# Mutating a nanobody against bacterial ZapA

The starting design was a 117-residue nanobody (VHH) modelled against one helical face and a neighbouring strand of the bacterial cell division protein ZapA.

Target sequence: MSNITIEINNREFLIACPDGEEERVLKLAERFSERVSKISERLNDLDHQRLFLIAGIEAEEDNQNILESQGIEQSTRRLKKILERLEKVE

Starting nanobody: QVQLVESGGGLVQAGGSLRLSCAASGIPSDSYARAWYRQDPGKQRALVARISSGSILYYDDSVKGRFTISRDNAKNTVHLQMNSLKPEDTAVYYCNAYNPGTDEEYWGQGTQVTVSS

The two are predicted to dock like this:
């Protein structure tokens, strides 16, 4: 077990990682950081909790889209509903 | 055409220092993660240090406090400062570039580092 330090949206996180999995985890973190950056460009002034929540939901939506083999259209509909719910939270 | 060119390897005595450099061409300087790997004879390449475009830094436990990875985006170059070298650091070191958005990955041809006791 080793610890890796990652930085996403100017915040540092320490993640425990099984030995030998460091490269895999780092590549996943880099992909997630890319997603966070793209969302931040689209949606101004979100706090980091909401930004990471949206990024996590988008990642889950992409995963379900792959499993379904039905295409992307369902993902857009689900994401739209999630954003509407987040906008109600102050 | 993408090229990664390593330099700065060589022979050094234990306790000495080397600075590896990796100049890239054919890729943007700010969208790729850059890394140094090492390969021991008969083994798979192992990650030594990594620096991403998003400021993620990683060092293998065996090199923490002795090695420092840095990047110069203006020159599209990444460096590995290797201090307090040990005979166990002897290996071929490879430079790597990875685009997390496209999953494209590129490798240099490697540079030999030899640390004598």
């Amino acid at each position: 077990m080793s610890n890796i330090t990652i930085e996403i949206n100017n915040r540092e996180f320490l993640i425990a990682c099984p030995d030998g999995e460091e490269e895999r985890v780092l590549k996943l973190a880099e992909r997630f950081s890319e997603r966070v950056s793209k969302i931040s460009e689209r949606l101004n002034d979100l706090d980091h909790q909401r930004l990471f929540l949206i990024a996590g939901i988008e990642a889950e939506e992409d995963n379900q889209n792959i499993l379904e083999s039905q295409g992307i259209e369902q993902s857009t509909r689900r994401l739209k509903k999630i954003l509407e719910r987040l906008e109600k939270v102050e | 055409q993408v090229q990664l060119v390593e330099s700065g390897g060589g022979l050094v005595q234990a306790g000495g220092s080397l600075r590896l450099s990796c100049a890239a061409s054919g890729i943007p300087s700010d969208s790729y993660a850059r890394a140094w790997y090492r390969q021991d004879p008969g083994k798979q390449r192992a990650l030594v240090a990594r620096i991403s475009s998003g400021s993620i830094l990683y060092y293998d436990d065996s090199v923490k406090g002795r090695f420092t990875i840095s990047r110069d985006n203006a020159k599209n170059t990444v460096h590995l400062q290797m201090n307090s070298l040990k005979p166990e650091d002897t290996a071929v070191y490879y430079c790597n570039a990875y685009n997390p958005g496209t999953d494209e990955e590129y490798w240099g041809q490697g540079t030999q580092v030899t640390v004598s006791s």

All structures and binding verdicts here came from computed predictions of the interface, with nothing measured. Numbering runs sequentially along each chain, without an antibody scheme.

In CDR2, the nanobody's Arg50 formed a salt bridge with ZapA Glu30, while Ser52, Ile56 and Tyr58 lay against the helix and strand. CDR3 covered ZapA Lys27, Glu30 and Arg31, with its Glu105 pairing with that lysine. Framework residues Tyr37 and Leu47 met ZapA Glu23. Each variant was compared with its parent, the best design up to that point. Mutated positions always belong to the nanobody.

## 1. Arg50Met

Arg50Met likely made the nanobody a looser binder than the parent. The arginine had rested against ZapA Leu26 and Glu30, pairing with the latter's charge. Methionine is long but neutral, so it cannot form that salt bridge. The variant had no reliable docked position, which suggested that the arginine helped anchor the complex.

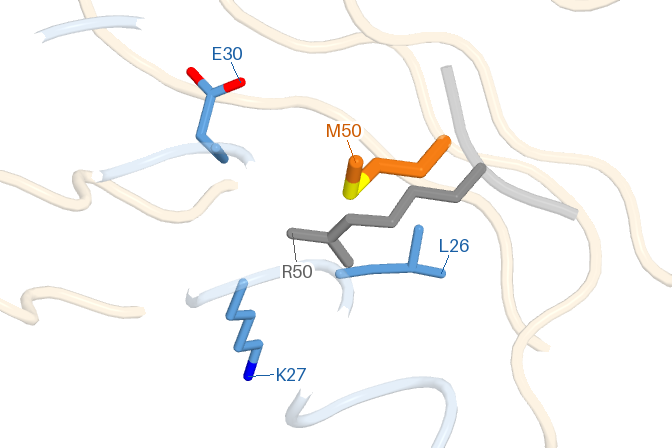
Arg50Met beside ZapA Leu26, Lys27 and Glu30, with the old side chain gray, the new one orange and target residues blue. Dashes in these pictures mark polar contacts in a single prediction; some don't hold up in repeat predictions, and the text doesn't count them.

## 2. Arg50Lys

With Arg50Lys, recognition of ZapA was predicted to deteriorate. The positive charge remained, yet the model again found no convincing placement. Lysine is shorter and lacks arginine's flat guanidinium group, which can offer a carboxylate two hydrogen bonds at once. ZapA Glu30 probably needed that reach and geometry as well as the charge.

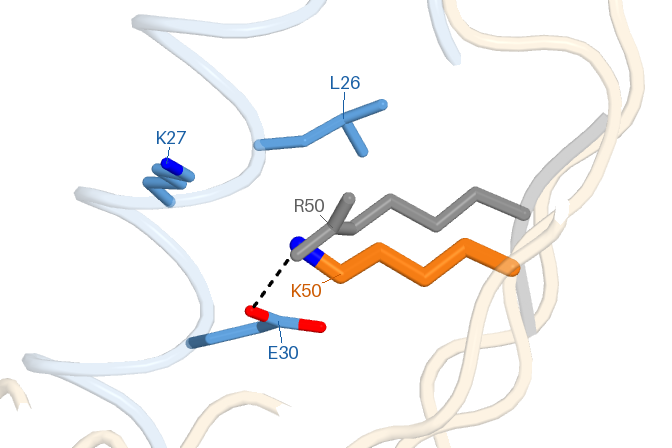
Arg50Lys near ZapA Leu26, Lys27 and Glu30.

## 3. Leu57Ile

Next came Leu57Ile, which left predicted binding essentially unaffected. This CDR2 leucine only grazed ZapA Thr5, and isoleucine made no consistent contact, so little was at stake. The backbone hydrogen bond from nanobody Pro100 to ZapA Arg31 also disappeared, at no evident cost. The parent was kept.

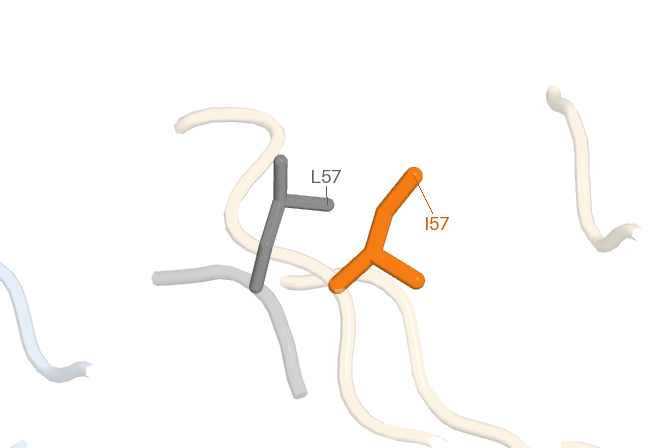
Leu57Ile, with no target residue close enough to draw.

## 4. Gly54Lys

Gly54Lys likely produced a tighter binder. Glycine at this CDR2 position had hardly reached Glu7 on the ZapA strand, whereas lysine lay against it and formed a salt bridge. Giving that acid a partner was the most plausible source of the gain.

Elsewhere, nanobody Arg50 gained contact with ZapA Lys27, and nanobody Glu105 no longer sat close to the like-charged ZapA Glu23. The Pro100 backbone bond to ZapA Arg31 was lost. This variant became the parent.

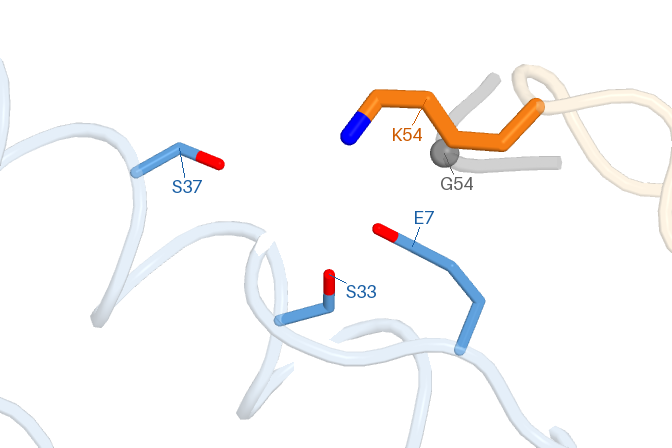
Gly54Lys with ZapA Glu7, Ser33 and Ser37.

## 5. Ser31Lys and Tyr98His

When Ser31Lys and Tyr98His were made together, predicted recognition improved. Position 31 in CDR1 had no lasting target contact as either residue. In CDR3, the smaller histidine ring sat against ZapA Lys27, as tyrosine had.

The surroundings changed more. The backbones of nanobody Pro100 and Gly101 gained hydrogen bonds to ZapA Arg31, while Asp103 lost a salt bridge to it and Pro100 left ZapA Glu34. Nanobody Arg50 lost contact with ZapA Leu26 and came near the positive charge of Lys27. CDR3 may have settled more favorably, but neither mutation could be credited alone. Both were carried forward.

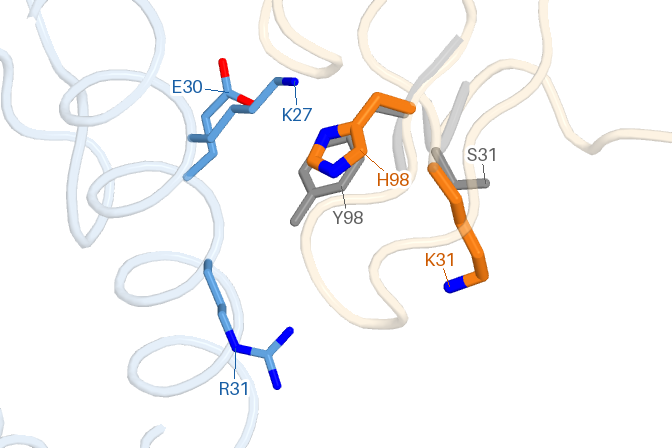
Tyr98His and Ser31Lys, shown with ZapA Lys27, Glu30 and Arg31.

## 6. Ser52Glu and His98Pro

The pair tested here was Ser52Glu and His98Pro, and computed binding was greatly diminished. Ser52 had lightly touched ZapA Glu30, so glutamate would put one acid beside another. Proline would remove the ring lying on ZapA Lys27 and constrain the CDR3 backbone. No dependable complex emerged, and this variant alone could not apportion the damage.

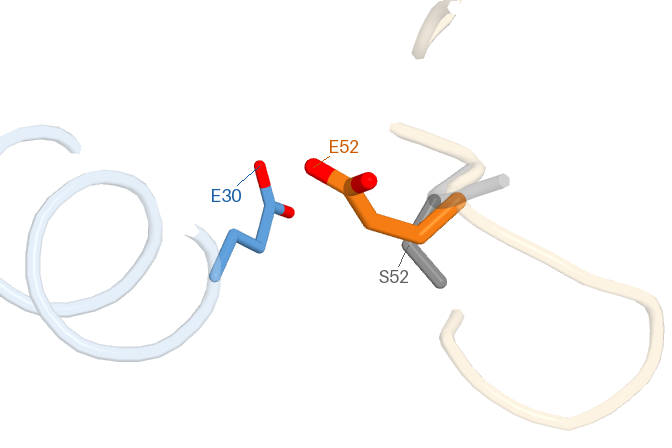
Ser52Glu near ZapA Glu30, with the variant overlaid on the parent's pose.

## 7. Pro100Gly

Pro100Gly was expected to loosen binding. The CDR3 proline had nestled against ZapA Glu30 and Arg31, with a backbone hydrogen bond to the latter. Glycine merely brushed those residues and Glu34, and nanobody Gly101 lost its own bond to ZapA Arg31.

Nanobody Ser53 gained hydrogen bonds to ZapA Glu30, and Arg50 shifted from ZapA Lys27 to Leu26, but this did not compensate. Proline's compact, rigid ring probably both filled the site and shaped the loop.

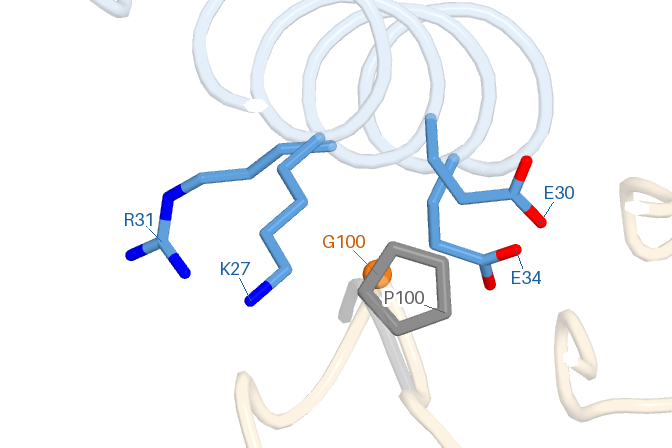
Pro100Gly with ZapA Lys27, Glu30, Arg31 and Glu34.

## 8. Arg50Met and Tyr58Lys

With Arg50Met and Tyr58Lys combined, modelled recognition deteriorated sharply. No trustworthy binding position remained. Besides giving up the salt bridge to ZapA Glu30, the variant lost the aromatic ring covering ZapA Ile4, Glu22 and Leu26. The drop exceeded that of Arg50Met alone, hinting that lysine suited this partly hydrophobic patch poorly, although the two variants had different parents.

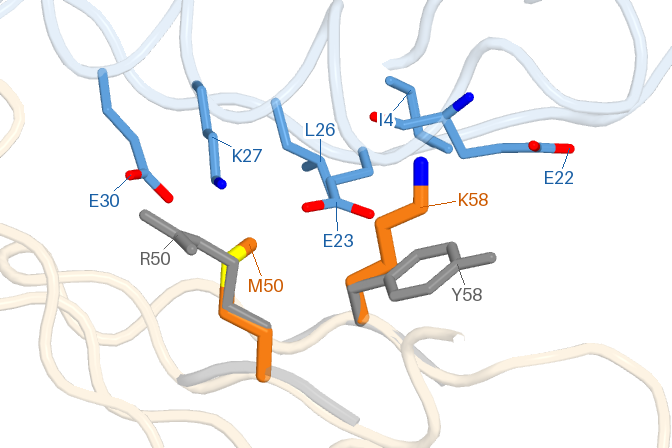
Tyr58Lys and Arg50Met overlaid on the parent's pose, with ZapA Ile4, Glu22, Glu23, Leu26, Lys27 and Glu30.

## 9. Gly101Trp

Gly101Trp was examined next, and it enhanced predicted binding. This CDR3 glycine had offered only a backbone hydrogen bond to ZapA Arg31. Tryptophan kept that bond and spread across ZapA Arg31, Glu34, Arg35 and Lys38.

Those residues are charged, but their side chains have long hydrocarbon stretches on which a broad ring can rest, and the cationic ends can also attract an aromatic face. Covering this extra helix surface likely explained the gain. The variant became the new parent.

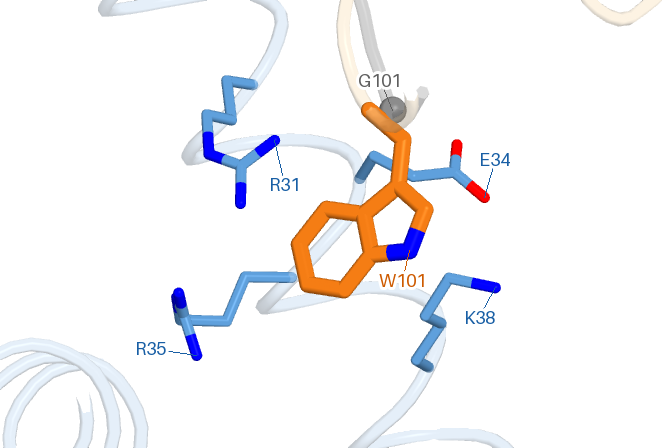
Gly101Trp with ZapA Arg31, Glu34, Arg35 and Lys38.

## 10. Ser53Thr and Tyr58Trp

Ser53Thr with Tyr58Trp likely made the binder neither tighter nor looser. In CDR2, threonine just reached ZapA Glu34, where serine had made no regular contact. Tryptophan covered the same ZapA Ile4, Glu22 and Leu26 as tyrosine, so the larger ring found no new partners. Nanobody Pro100 lost its packing and hydrogen bond with ZapA Arg31. Neither mutation was kept.

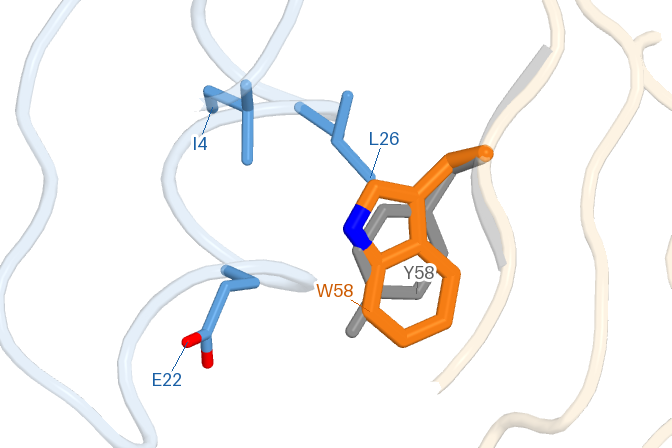
Tyr58Trp with ZapA Ile4, Glu22 and Leu26.

## 11. Ala33Lys

Once Ala33Lys was introduced, predicted recognition fell steeply. The CDR1 alanine had only skimmed ZapA Glu30. A lysine might seem a natural partner for that acid, but the variant could not be placed with confidence. Nanobody Arg50 already served ZapA Glu30, and a long side chain probably crowded the spot while adding positive charge near ZapA Lys27.

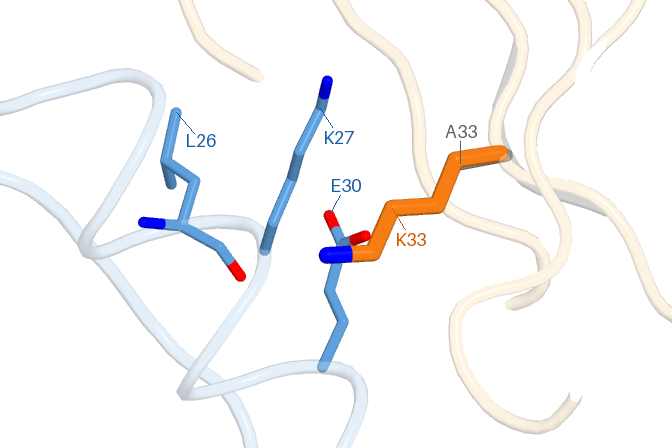
Ala33Lys overlaid on the parent's pose, with ZapA Leu26, Lys27 and Glu30.

## 12. Ser29Ala

The mutation here was Ser29Ala, and computed binding was about the same. Neither residue at this CDR1 position engaged ZapA consistently, so removing the hydroxyl took nothing obvious from the interface. The parent stayed.

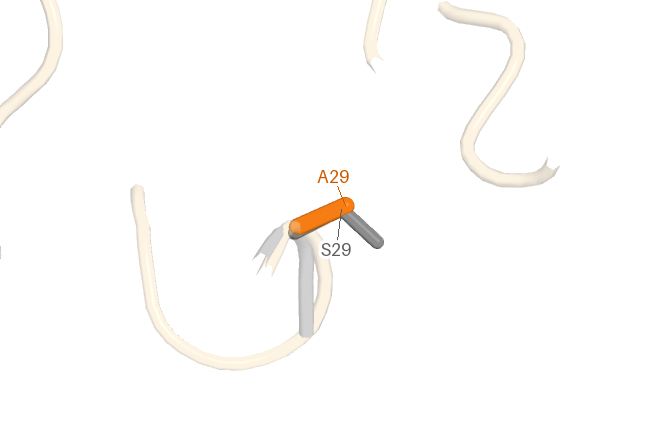
Ser29Ala, with no ZapA residue near enough to be shown.

## 13. Ser52Glu

Ser52Glu on its own likely made a much looser binder. The small, neutral serine had fitted against ZapA Glu30, whereas the glutamate variant had no credible docked arrangement. Charge repulsion, perhaps worsened by bulk, was the likely cause. This mutation was therefore enough to produce a large drop without the His98Pro that accompanied it in variant 6.

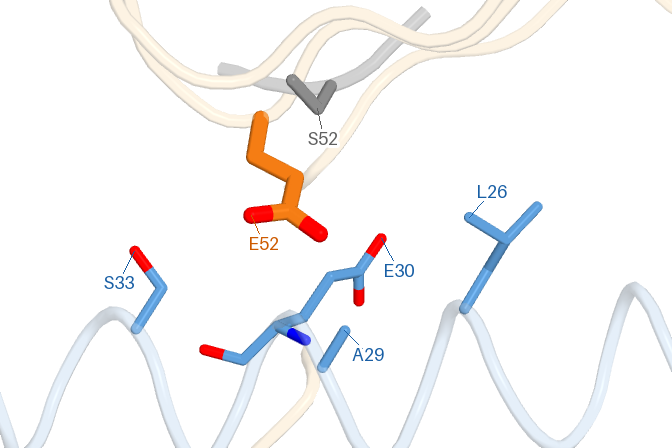
Ser52Glu with ZapA Leu26, Ala29, Glu30 and Ser33.

## 14. Pro100Arg

With Pro100Arg, recognition was expected to worsen. Arginine still touched ZapA Glu30 and added a salt bridge with Glu34, but it gave up proline's packing and backbone bond with ZapA Arg31. Other variants had lost those contacts without harm, so their loss was not the whole explanation. Taken with Pro100Gly, the result suggested that proline's shape and rigidity mattered more than an extra charge pair.

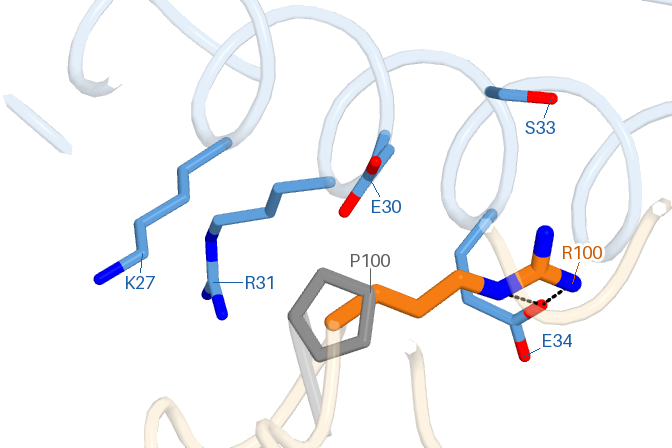
Pro100Arg with ZapA Lys27, Glu30, Arg31, Ser33 and Glu34.

## 15. Ala33Leu and Arg50Gly

This variant combined Ala33Leu and Arg50Gly, which severely diminished predicted binding. The model could not settle on a complex. Glycine removed the salt bridge to ZapA Glu30 and the contact with Lys27, and a neutral leucine at neighbouring position 33 could not replace that charge pair. Since other Arg50 substitutions had already hurt, leucine's own effect remained unknown.

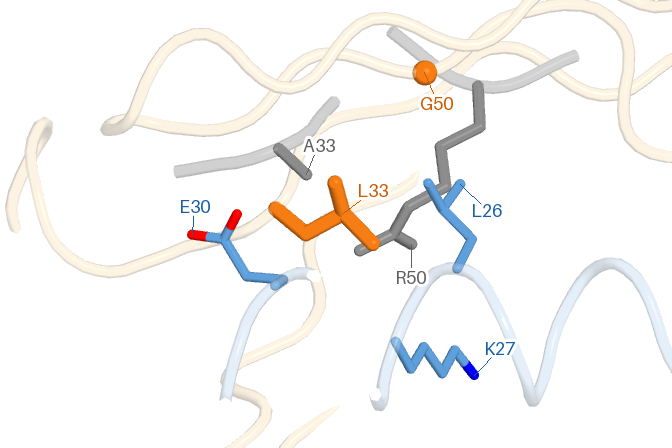
Arg50Gly and Ala33Leu with ZapA Leu26, Lys27 and Glu30.

## 16. Ser53Thr

Ser53Thr alone likely left binding neither stronger nor weaker. As in variant 10, threonine gained a glancing contact with ZapA Glu34, and nanobody Pro100 lost its contacts with ZapA Arg31. This implied that Tyr58Trp had also been roughly neutral in that pair. The parent was retained.

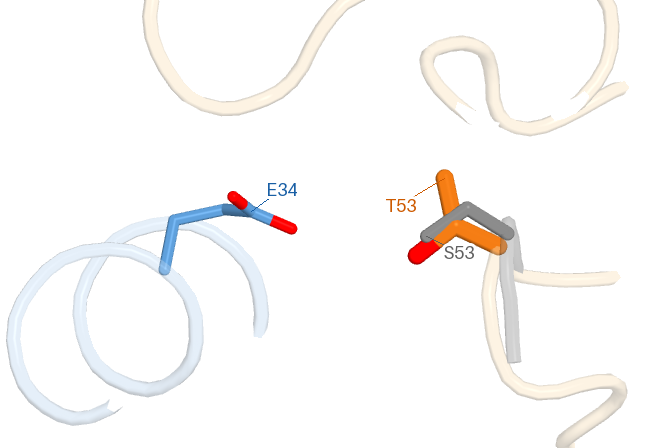
Ser53Thr with ZapA Glu34.

## 17. Lys31Gly and Ser52Asp

When Lys31Gly and Ser52Asp were combined, modelled recognition deteriorated greatly. Position 31 stayed clear of the target. Aspartate lay against ZapA Glu30 as serine had, but now brought two negative charges together, and nanobody Pro100 lost its packing on ZapA Arg31. Repulsion was the likeliest explanation, in line with Ser52Glu, though an indirect effect of glycine on CDR1 could not be excluded.

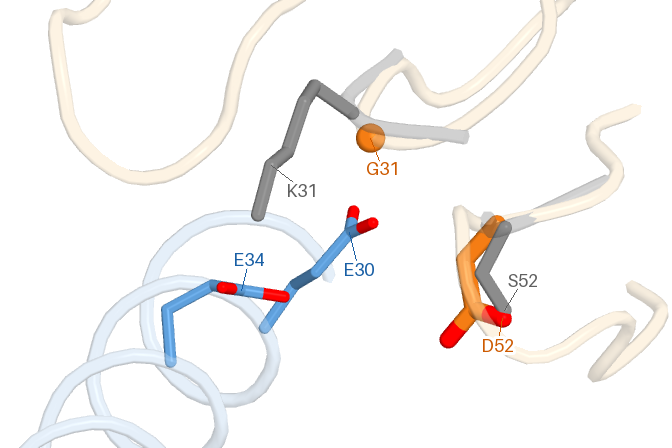
Ser52Asp and Lys31Gly, shown with ZapA Glu30 and Glu34.

## What ZapA wants from a binder

The best design was variant 9, carrying Ser31Lys, Gly54Lys, Tyr98His and Gly101Trp. It was predicted to bind far better than the start, with moderate confidence in the modelled interface.

Final nanobody: QVQLVESGGGLVQAGGSLRLSCAASGIPSDKYARAWYRQDPGKQRALVARISSKSILYYDDSVKGRFTISRDNAKNTVHLQMNSLKPEDTAVYYCNAHNPWTDEEYWGQGTQVTVSS

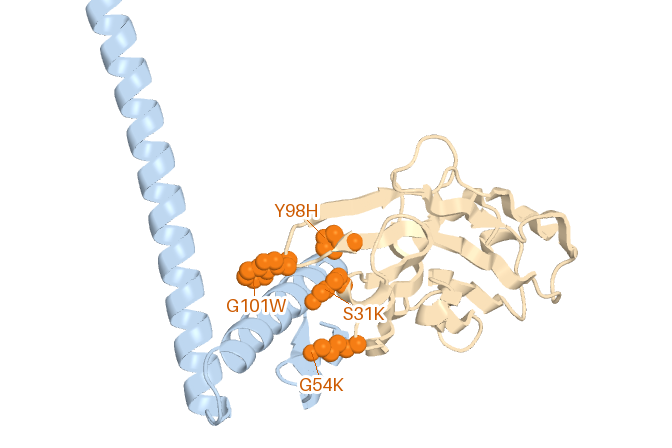
The whole final complex, with ZapA pale blue, the nanobody pale orange and side chains that differ from the start as orange spheres.

The predictions favored an interface centered on ZapA Glu30, with arginine at nanobody position 50 as its partner, small neutral residues at 33 and 52, and proline at 100. Around that core, they favored lysine at 54 for ZapA Glu7, tryptophan at 101 for the helix from Arg31 to Lys38, and an aromatic ring at 58 over ZapA Ile4, Glu22 and Leu26. Nanobody His98 and Glu105 attended to ZapA Lys27, while the untested Tyr37, Leu47 and Ile56 held the edges.

The models argued against replacing Arg50, even with lysine, and against an acid at 52, lysine at 33, or glycine or arginine at 100. Conservative changes at nanobody positions 29, 53 and 57 made little predicted difference. The clearest computed gains came from giving side chains to glycines that faced uncovered target surface, while leaving the fit around ZapA Glu30 intact.